# Reading a Two-Helix Grip on Phosphoglycolate Phosphatase

Target, phosphoglycolate phosphatase from Bacillota (possibly one domain of it): MKFKAIVFDIDGCLIDSAPNLIKTLGRAILDTGGGNYGEESLRGALGLSAKAAAGLFDVPDWEQTHRKWCEYYEPLIPENKPFDGIIPLLKELKSRGYLLGVATSQDRWMTEVQFPSYPVAPYFDLIVCADDVNKPKPAGDPLLFCAERFGIRPSEILFIGDAPYDMQCAKAAGAMGALALWGTPNRDIPADYYPETPMDVLGILDEEVVSQKAKRKASKSKSDAVEKRRTERELSI

Binder, the 69-residue starting design: MSEREKIIKEIIKAFEELEKTIDDPETKAMFERSFKAFKRLVKEADLKNDKAFDMLIRMARFLVYKFGQ

Here is the predicted structure of the unmutated complex.
Amino acid sequence: MKFKAIVFDIDGCLIDSAPNLIKTLGRAILDTGGGNYGEESLRGALGLSAKAAAGLFDVPDWEQTHRKWCEYYEPLIPENKPFDGIIPLLKELKSRGYLLGVATSQDRWMTEVQFPSYPVAPYFDLIVCADDVNKPKPAGDPLLFCAERFGIRPSEILFIGDAPYDMQCAKAAGAMGALALWGTPNRDIPADYYPETPMDVLGILDEEVVSQKAKRKASKSKSDAVEKRRTERELSI
Amino acid sequence: MSEREKIIKEIIKAFEELEKTIDDPETKAMFERSFKAFKRLVKEADLKNDKAFDMLIRMARFLVYKFGQ
């Protein structure tokens, strides 16, 4: 197999959390002296650390806004469910023998309590949080960490995420990136693959298997042709 | 025993009782995984550190939101 591990982001990829994150961010900004921002602008903050997002919105005190955002969002976290098709995809990937990992911009200690409460959690062999690495997304470090822990090359990872930061992380690591179109409206984000649904990821993997078989067959045919020509020369002598 | 240690101990006791009320096996398994993680983090935390204690309280609140009534 070209790919040996499939790595996922959590929010906007495994878990359909963007609606509640966006709603509560917009409310937090309004309640702390900011303006009314559209959904596309609010979505731009998702997947960033609190510090990284500090300049995105015109508010008097971003730390205050961020605390309000957490206050409004935390009661809604239980409403967030896996996207349709994620569980069937994870079951099929495990049955095919893929290593499954998570690379998230969340910190480890909150993730360690929250993630096990999701039905997706038992499928994963490794969880990499922002504070597990020197340089978080968009740097490649989270996927390099996964590759080391799995004992594979970064080029054998397919990273699935919904943000530009995920695709940049894949590129920086030398892995391949699949943009989860079920989690983002932004089809213009550069990526290697554009699955429309979670189950479409299997189509990516099936095409790679067929392509690898075709490459091996072509290489074997060249090797056989070279061997035949070499043998024919020897016999003519 | 510090006041914070007493609070955490009462929270753990309450979660042990909550676990008994969960009938659905899948929901119970989800709770047990998260509760195990919570208990591990309690052991690792310096309860005198205000940020660490606040984070443990937020984790406990999450479990109540998700699994409580």

## The site

The enzyme removes phosphate from phosphoglycolate. The binder presses two of its helices, helix 2 and helix 3, against a surface made of two stretches of the target. One runs from E74 to P78 and the other from W109 to P122. The surface is largely nonpolar, with W109, V113, I77 and a scatter of prolines, but it also carries two acids, E74 and E112, and some backbone that can hydrogen bond.

In the starting model, the binder's R40 pairs with the target's E112, and its R58 pairs with E74. Most other contacts are nonpolar. The structures and the direction of every binding change are computed, and no measurement has confirmed them.

Each round swaps one or more binder residues in the incumbent, the best design so far. Try to guess each result before reading on.

## Helix 2 and helix 3 against W109 to P122

The binder's R33, on helix 2, hydrogen bonds to the target's backbone at P116 and Y118 and lies against P116 and P122. Does R33→V weaken or strengthen binding to the target?

Weakens, and by a large predicted margin, so the starting design stays the incumbent. The model no longer settles on a trustworthy placement, so there are no new contacts to read. A likely reason is that valine's side chain cannot form hydrogen bonds, so both of R33's are lost.

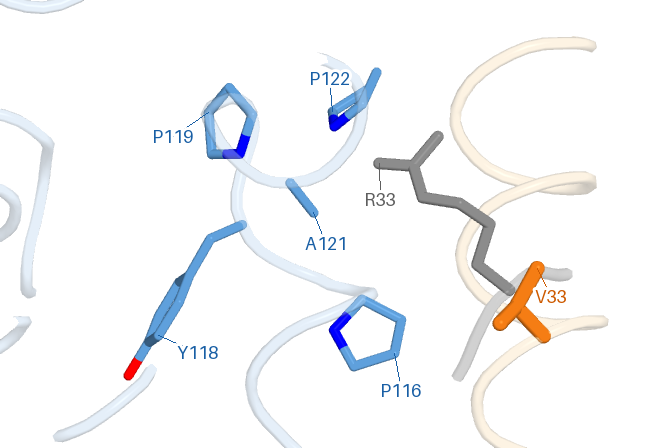
R33→V on the binder, with the old side chain in gray, the new one in orange and the target's P116, Y118, P119, A121 and P122 in blue. The close-ups each come from a single predicted structure, whose polar contacts are dashed; some don't hold up in repeat predictions, and the text doesn't count them.

The next round changes three helix 3 residues together: M59→L, F62→S and Y65→D. M59 touches the target's W109, M110 and V113; F62 reaches I77, V113, Q114 and S117; Y65 rests on E74 and P75. Would this trio leave the binder binding the target any differently from the incumbent?

Yes, far more weakly, according to the prediction, and the incumbent holds. Again no reliable placement emerges. Serine is small and polar where phenylalanine filled a nonpolar area, and aspartate brings a negative charge near the target's E74. Either could hurt, but the round cannot separate them.

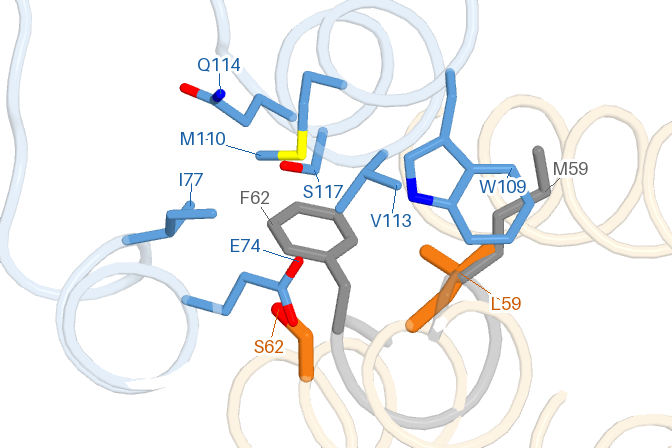
F62→S and M59→L on the binder, near the target's E74, I77, W109, M110, V113, Q114 and S117.

M55, near the start of helix 3, has one contact, the target's W109. True or false: M55→K strengthens binding to the target.

False; predicted binding gets much weaker, and the starting design remains the incumbent. The modelled complex loses its definite pose. Lysine trades a nonpolar side chain for a charged one, which may suit W109 less well in this version of the binder.

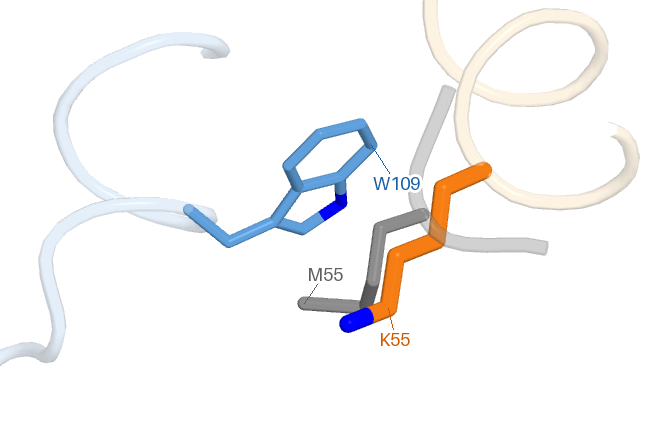
M55→K on the binder, beside the target's W109.

Now S34→G on helix 2 joins Y65→N and F67→Y on helix 3. S34 hydrogen bonds to the target's backbone at V113 and S117 and also touches V113. Y65 sits on E74 and P75, and F67 meets S117. Does the combination weaken or strengthen binding to the target?

Weakens, with a large predicted drop, so nothing is carried forward. No dependable pose is left to inspect. Glycine has no side chain to make S34's hydrogen bonds, which may contribute, but the three swaps cannot be told apart.

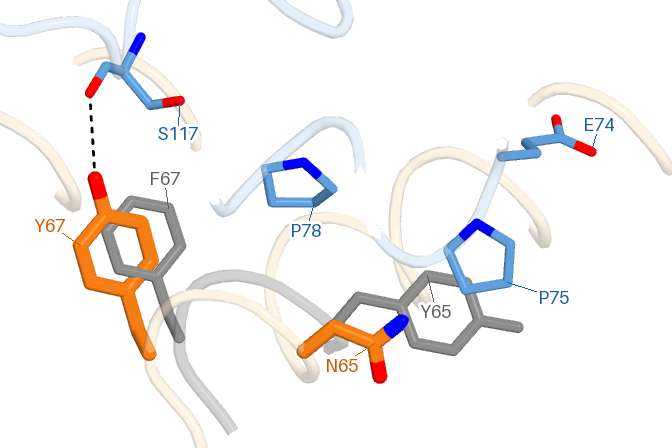
Y65→N and F67→Y on the binder, near the target's E74, P75, P78 and S117.

## The E74 to P78 edge and the S117 to P119 turn

Y65 now changes alone. It touches the target's E74 and P75 from helix 3. Would Y65→E leave the binder binding the target any differently from the incumbent?

Yes, more weakly, by a plain predicted margin, and the incumbent stays. E65 still touches P75 but no longer E74. The likely problem is charge, since glutamate and the target's E74 are both negative and should repel.

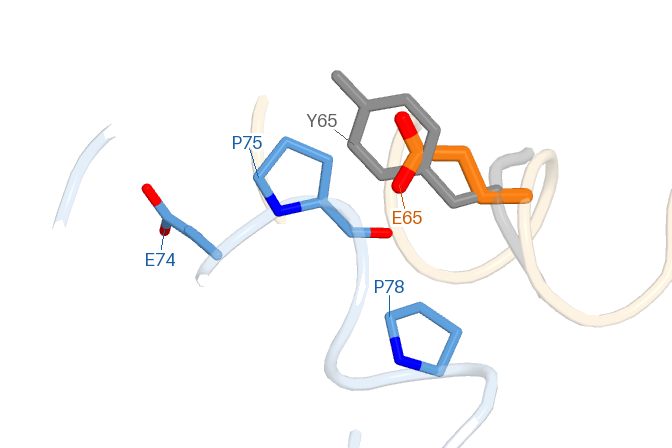
Y65→E on the binder, near the target's E74, P75 and P78.

On helix 2, the binder's M30 nestles among the target's S117, Y118 and P119. True or false: M30→R strengthens binding to the target.

False; binding is predicted to get much weaker, and the incumbent is unchanged. The model finds no placement it can trust. Arginine puts a charge where a flexible, nonpolar side chain had been, probably a poor exchange here.

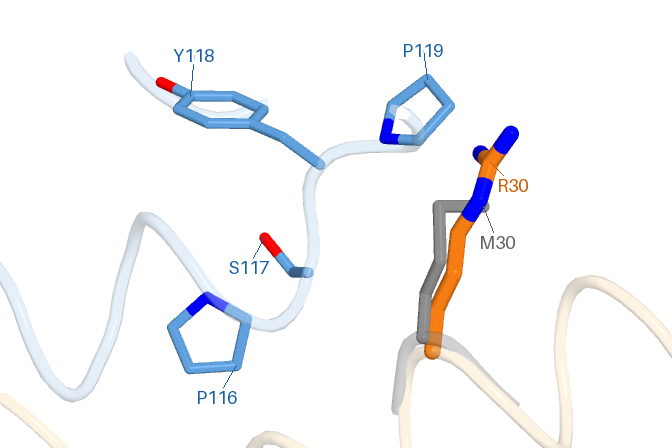
M30→R on the binder, near the target's P116, S117, Y118 and P119.

Back at position 65, the same tyrosine faces E74 and P75. Does Y65→R weaken or strengthen binding to the target?

Strengthens, by a plain predicted margin, and the design with R65 becomes the incumbent. R65 touches P75 and P78. Although the model lists no direct contact with E74, a positive charge near that acid is a plausible advantage, and it fits the opposite result with glutamate.

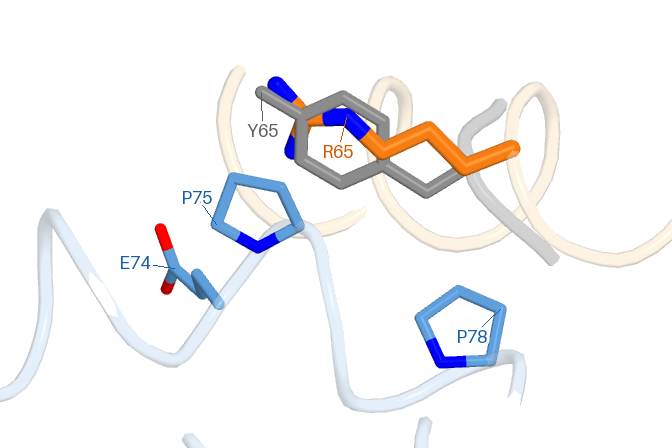
Y65→R on the binder, near the target's E74, P75 and P78.

## Around W109, and across to S117

Three helix 3 residues change in the R65 design: M55→Q, M59→N and K66→Y. M55 touches the target's W109, M59 touches W109 and V113, and K66 lies along P78 and S117. Would they leave the binder binding the target any differently from the incumbent?

Yes, far more weakly, by prediction, so the R65 design stays in place. The pose is lost. Two nonpolar side chains beside W109 become polar, which may cost nonpolar contact, though K66→Y could be equally to blame.

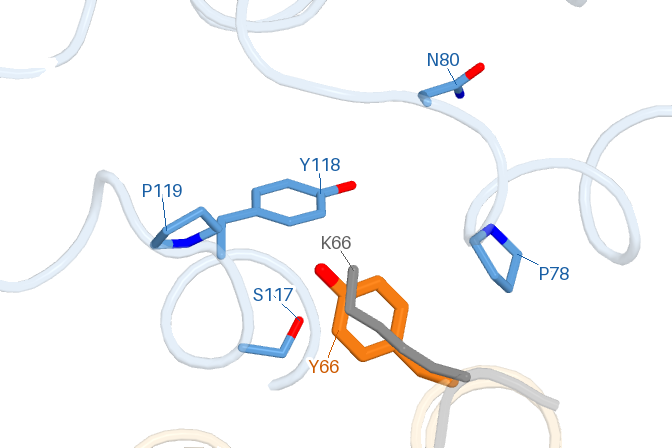
K66→Y on the binder, near the target's P78, N80, S117, Y118 and P119.

M55→K returns, this time with R65 already present. M55 still contacts only the target's W109. True or false: M55→K strengthens binding to the target.

True; predicted binding improves plainly, and the design with both K55 and R65 is the new incumbent. K55 keeps the contact with W109. Lysine's positive charge can sit favorably against an aromatic ring, but that alone doesn't explain why the same swap failed without R65. The contacts leave the difference open.

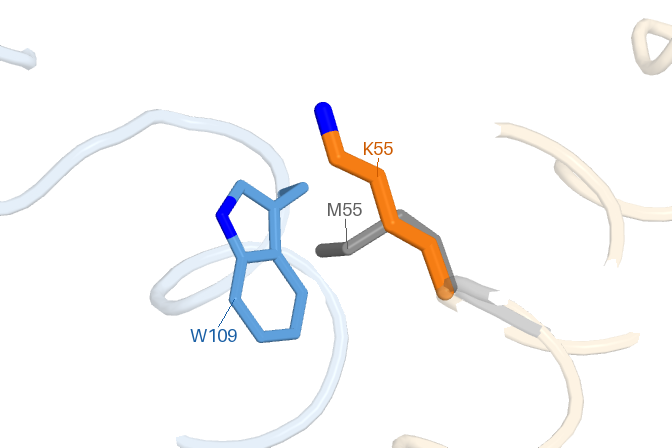
M55→K on the binder in the R65 design, beside the target's W109.

The next trio is E26→A and L41→M on helix 2, with K55→M on helix 3. E26 only grazes the target's P119, L41 has slight contact with E112 and V113, and K55 touches W109. Does the set weaken or strengthen binding to the target?

Weakens, by a plain predicted margin, and the incumbent keeps K55. A26 has no lasting contact, while M41 reaches W109 and E112, and M55 touches W109 and M110. Contact around W109 actually grows, so the contacts don't explain the loss, and no single swap can be blamed.

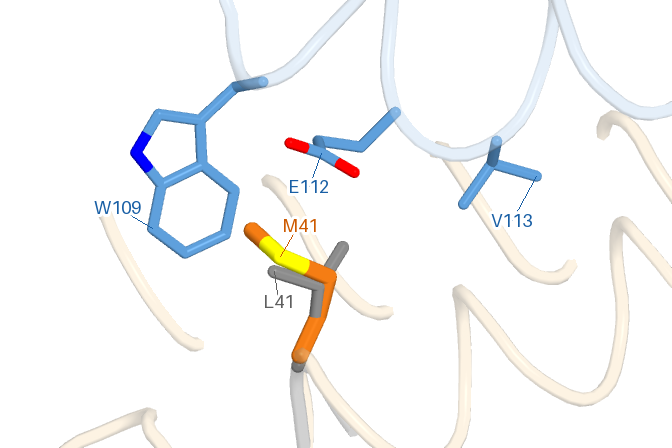
L41→M on the binder, near the target's W109, E112 and V113.

M30→R and R33→V now appear together on helix 2, with F62→Y on helix 3. M30 touches the target's S117, Y118 and P119. R33 hydrogen bonds to the backbone of P116 and Y118 and touches P116 and P122. F62 covers I77, P78, Q114 and S117. Would this set leave the binder binding the target any differently from the incumbent?

Yes, far more weakly, the prediction says, so none of it is kept. R30 hydrogen bonds to the backbone of S117 and touches S117 and P119. Y62 holds on to I77, P78 and Q114 and hydrogen bonds to S117. V33, however, keeps only P116. The loss of R33's hydrogen bonds is a reasonable suspect, but the effects remain mixed.

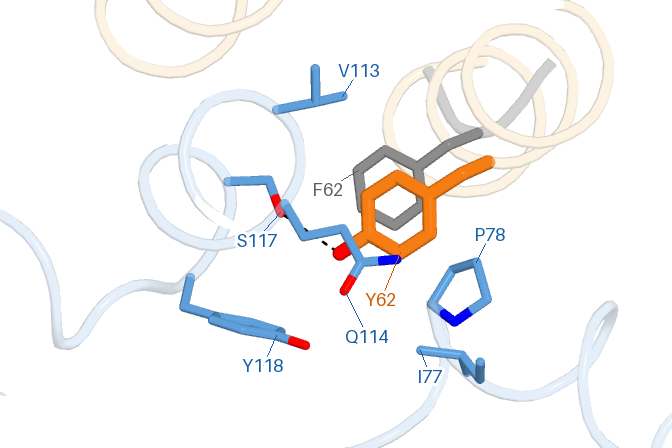
F62→Y on the binder, near the target's I77, P78, V113, Q114, S117 and Y118.

## The I77, V113 and S117 surfaces

K66 on helix 3 lies against the target's P78 and S117. True or false: K66→F strengthens binding to the target.

False; predicted binding becomes much weaker, and K66 stays in the incumbent. No credible pose is found. Phenylalanine gives up lysine's charge and its capacity to hydrogen bond, which may matter beside S117.

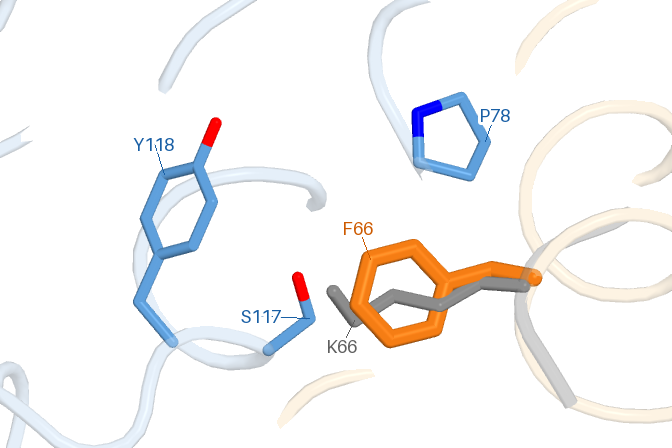
K66→F on the binder, laid onto the earlier design's pose near the target's P78, S117 and Y118.

One helix 3 neighbor, L63, touches the target's V113. Does L63→V weaken or strengthen binding to the target?

Weakens, and the predicted loss is large, so the incumbent keeps L63. V63 makes no lasting contact with the target. Valine is smaller than leucine, and probably too short to maintain the contact with V113.

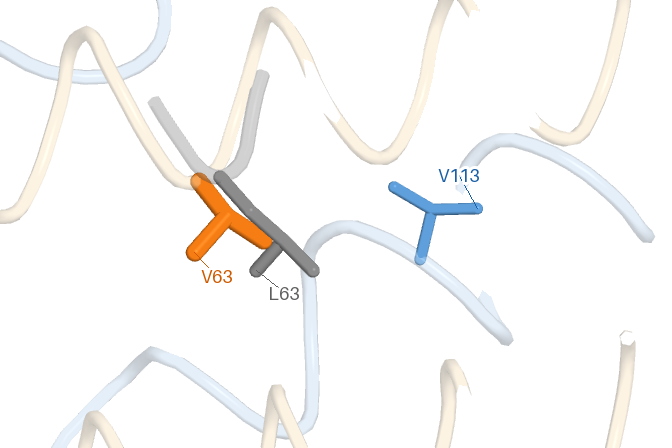
L63→V on the binder, beside the target's V113.

F62 spans the target's I77, P78, Q114 and S117 from helix 3. Would F62→L leave the binder binding the target any differently from the incumbent?

Yes, far more weakly, as modelled, and F62 remains. L62 leaves all four of those residues and touches E74 and P75 instead. Elsewhere, R33 gains A121, L41 gains W109, and K66 hydrogen bonds to the backbone of S117. In exchange, S34 loses its hydrogen bond to V113's backbone, R58 loses W109, and L63 loses V113. Leucine is smaller and has no aromatic ring, so it probably cannot fill F62's place.

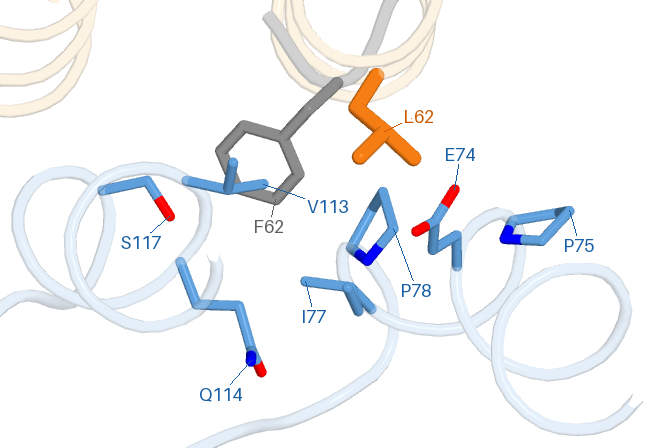
F62→L on the binder, near the target's E74, P75, I77, P78, V113, Q114 and S117.

F67, near the end of helix 3, touches the target's S117. True or false: F67→I strengthens binding to the target.

False; binding is predicted to be much weaker, and the incumbent stands. The model offers no firm pose. Isoleucine is smaller and lacks the aromatic ring, which may matter, but one contact with S117 is thin evidence for so large a loss.

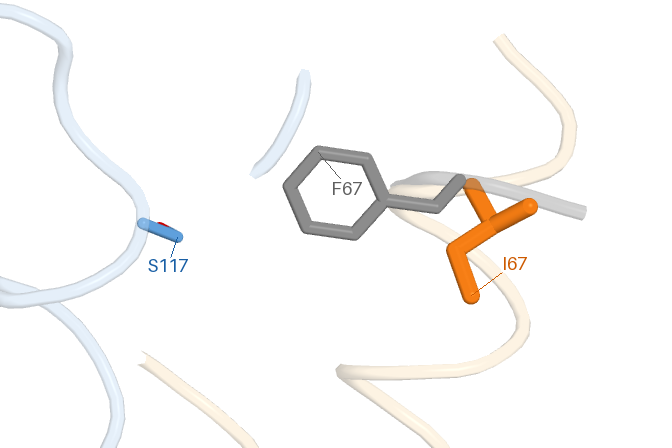
F67→I on the binder, beside the target's S117.

M30 on helix 2 still sits against the target's S117, Y118 and P119. Does M30→W weaken or strengthen binding to the target?

Weakens, with another large predicted loss, and M30 is retained. The complex has no dependable placement. Tryptophan is nonpolar enough, but it is much bulkier and stiffer than methionine, and there may be no room for it.

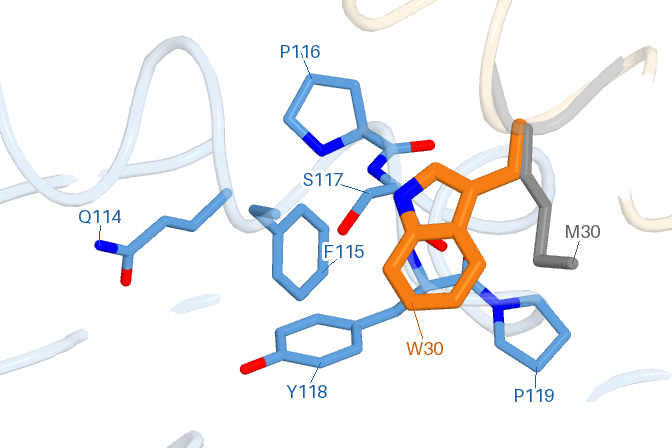
M30→W on the binder, laid onto the earlier design's pose near the target's Q114, F115, P116, S117, Y118 and P119.

## W109 and V113 from both helices

A37→G on helix 2 is combined with A52→N and M59→L on helix 3. A37 touches the target's V113, A52 has no lasting contact, and M59 meets W109 and V113. Would this trio leave the binder binding the target any differently from the incumbent?

Yes, more strongly, by a plain predicted margin, and all three swaps join K55 and R65 in the new incumbent. G37 only skims E112 and V113, but N52 touches W109, and L59 retains both W109 and V113. L41 and L56 also reach W109, and K66 hydrogen bonds to the backbone of S117, while R58 gives up W109. Fuller cover of W109 probably helps, but the credit belongs to the trio.

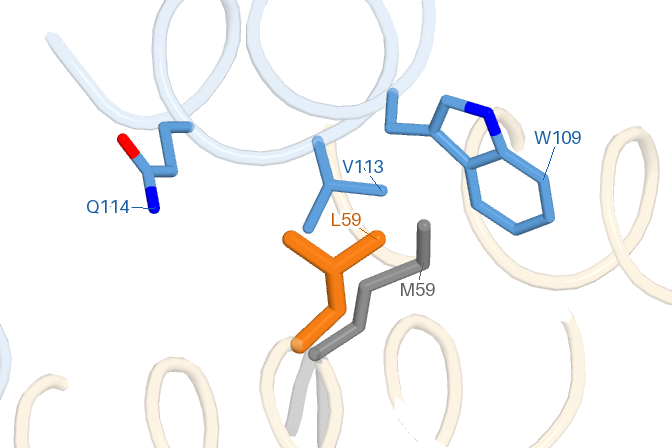
M59→L on the binder, near the target's W109, V113 and Q114.

L59 now touches the target's W109 and V113. True or false: L59→Q strengthens binding to the target.

False; predicted binding gets much weaker, so L59 stays. Q59 keeps V113 and gains a hydrogen bond to Q114, but loses W109. A polar side chain is probably a poor match for this nonpolar spot, and the new hydrogen bond doesn't appear to make up for it.

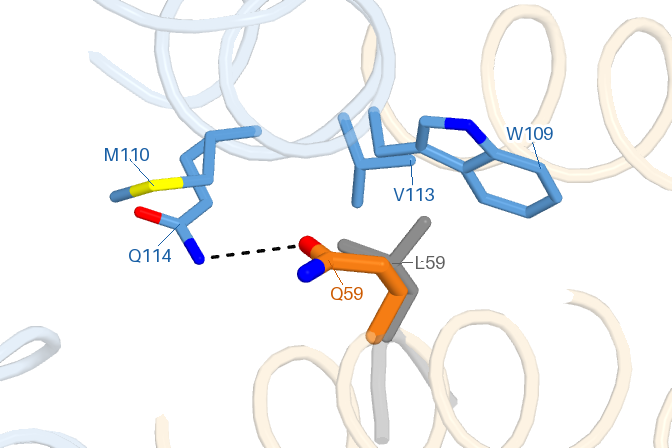
L59→Q on the binder, near the target's W109, M110, V113 and Q114.

## The assembled interface

The overall best is the starting design with A37→G, A52→N, M55→K, M59→L and Y65→R. It is predicted to bind far more strongly than the start, and its modelled interface is confident.

Best design, binder sequence: MSEREKIIKEIIKAFEELEKTIDDPETKAMFERSFKGFKRLVKEADLKNDKNFDKLIRLARFLVRKFGQ

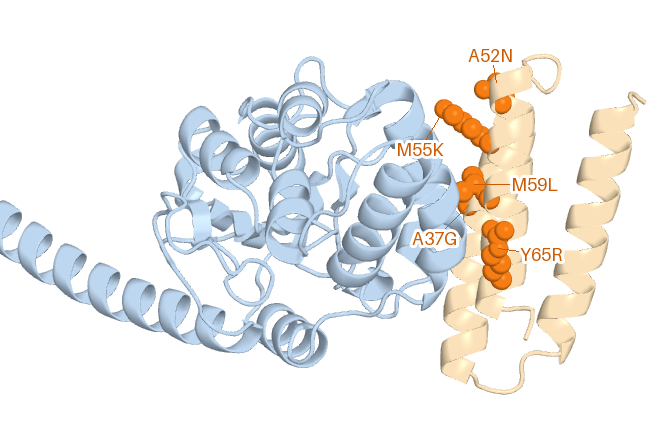
The whole final complex, with the target in pale blue, the binder in pale orange and the side chains that differ from the start as orange spheres.

## What this target wants from a binder

On helix 2, the predictions favor an arginine at 33 to hydrogen bond with the target's backbone at P116 and Y118, and a flexible, nonpolar methionine at 30. Charge and bulk each fare badly at 30 when tried alone. S34 also hydrogen bonds to the backbone, but its replacement was tried only in a group.

On helix 3, the predictions favor nonpolar side chains at 59 and 63, facing W109 and V113. Leucine serves at both, while glutamine at 59 and the shorter valine at 63 each cost a great deal. Phenylalanine is favored at 62 and 67. Leucine at 62 and isoleucine at 67 fail alone, while tyrosine at either position was tried only in losing groups.

Charge needs matching to place. Near the target's E74, position 65 favors arginine and disfavors glutamate. K66 is worth keeping, since phenylalanine there loses heavily. R40 and R58 pair with the acids E112 and E74 and were never varied, so their value is inferred from the model alone.

Two lessons stay tentative. Lysine at 55 helps only in the design that already has R65, so a swap's value can depend on its background. G37 and N52 arrived together with L59, and their separate effects are unknown.

In short, the predictions favor covering W109 and V113 with nonpolar side chains, keeping the backbone hydrogen bonds, and placing positive charge near the acids. They advise against adding negative charge beside E74, or polar or undersized side chains in the nonpolar center.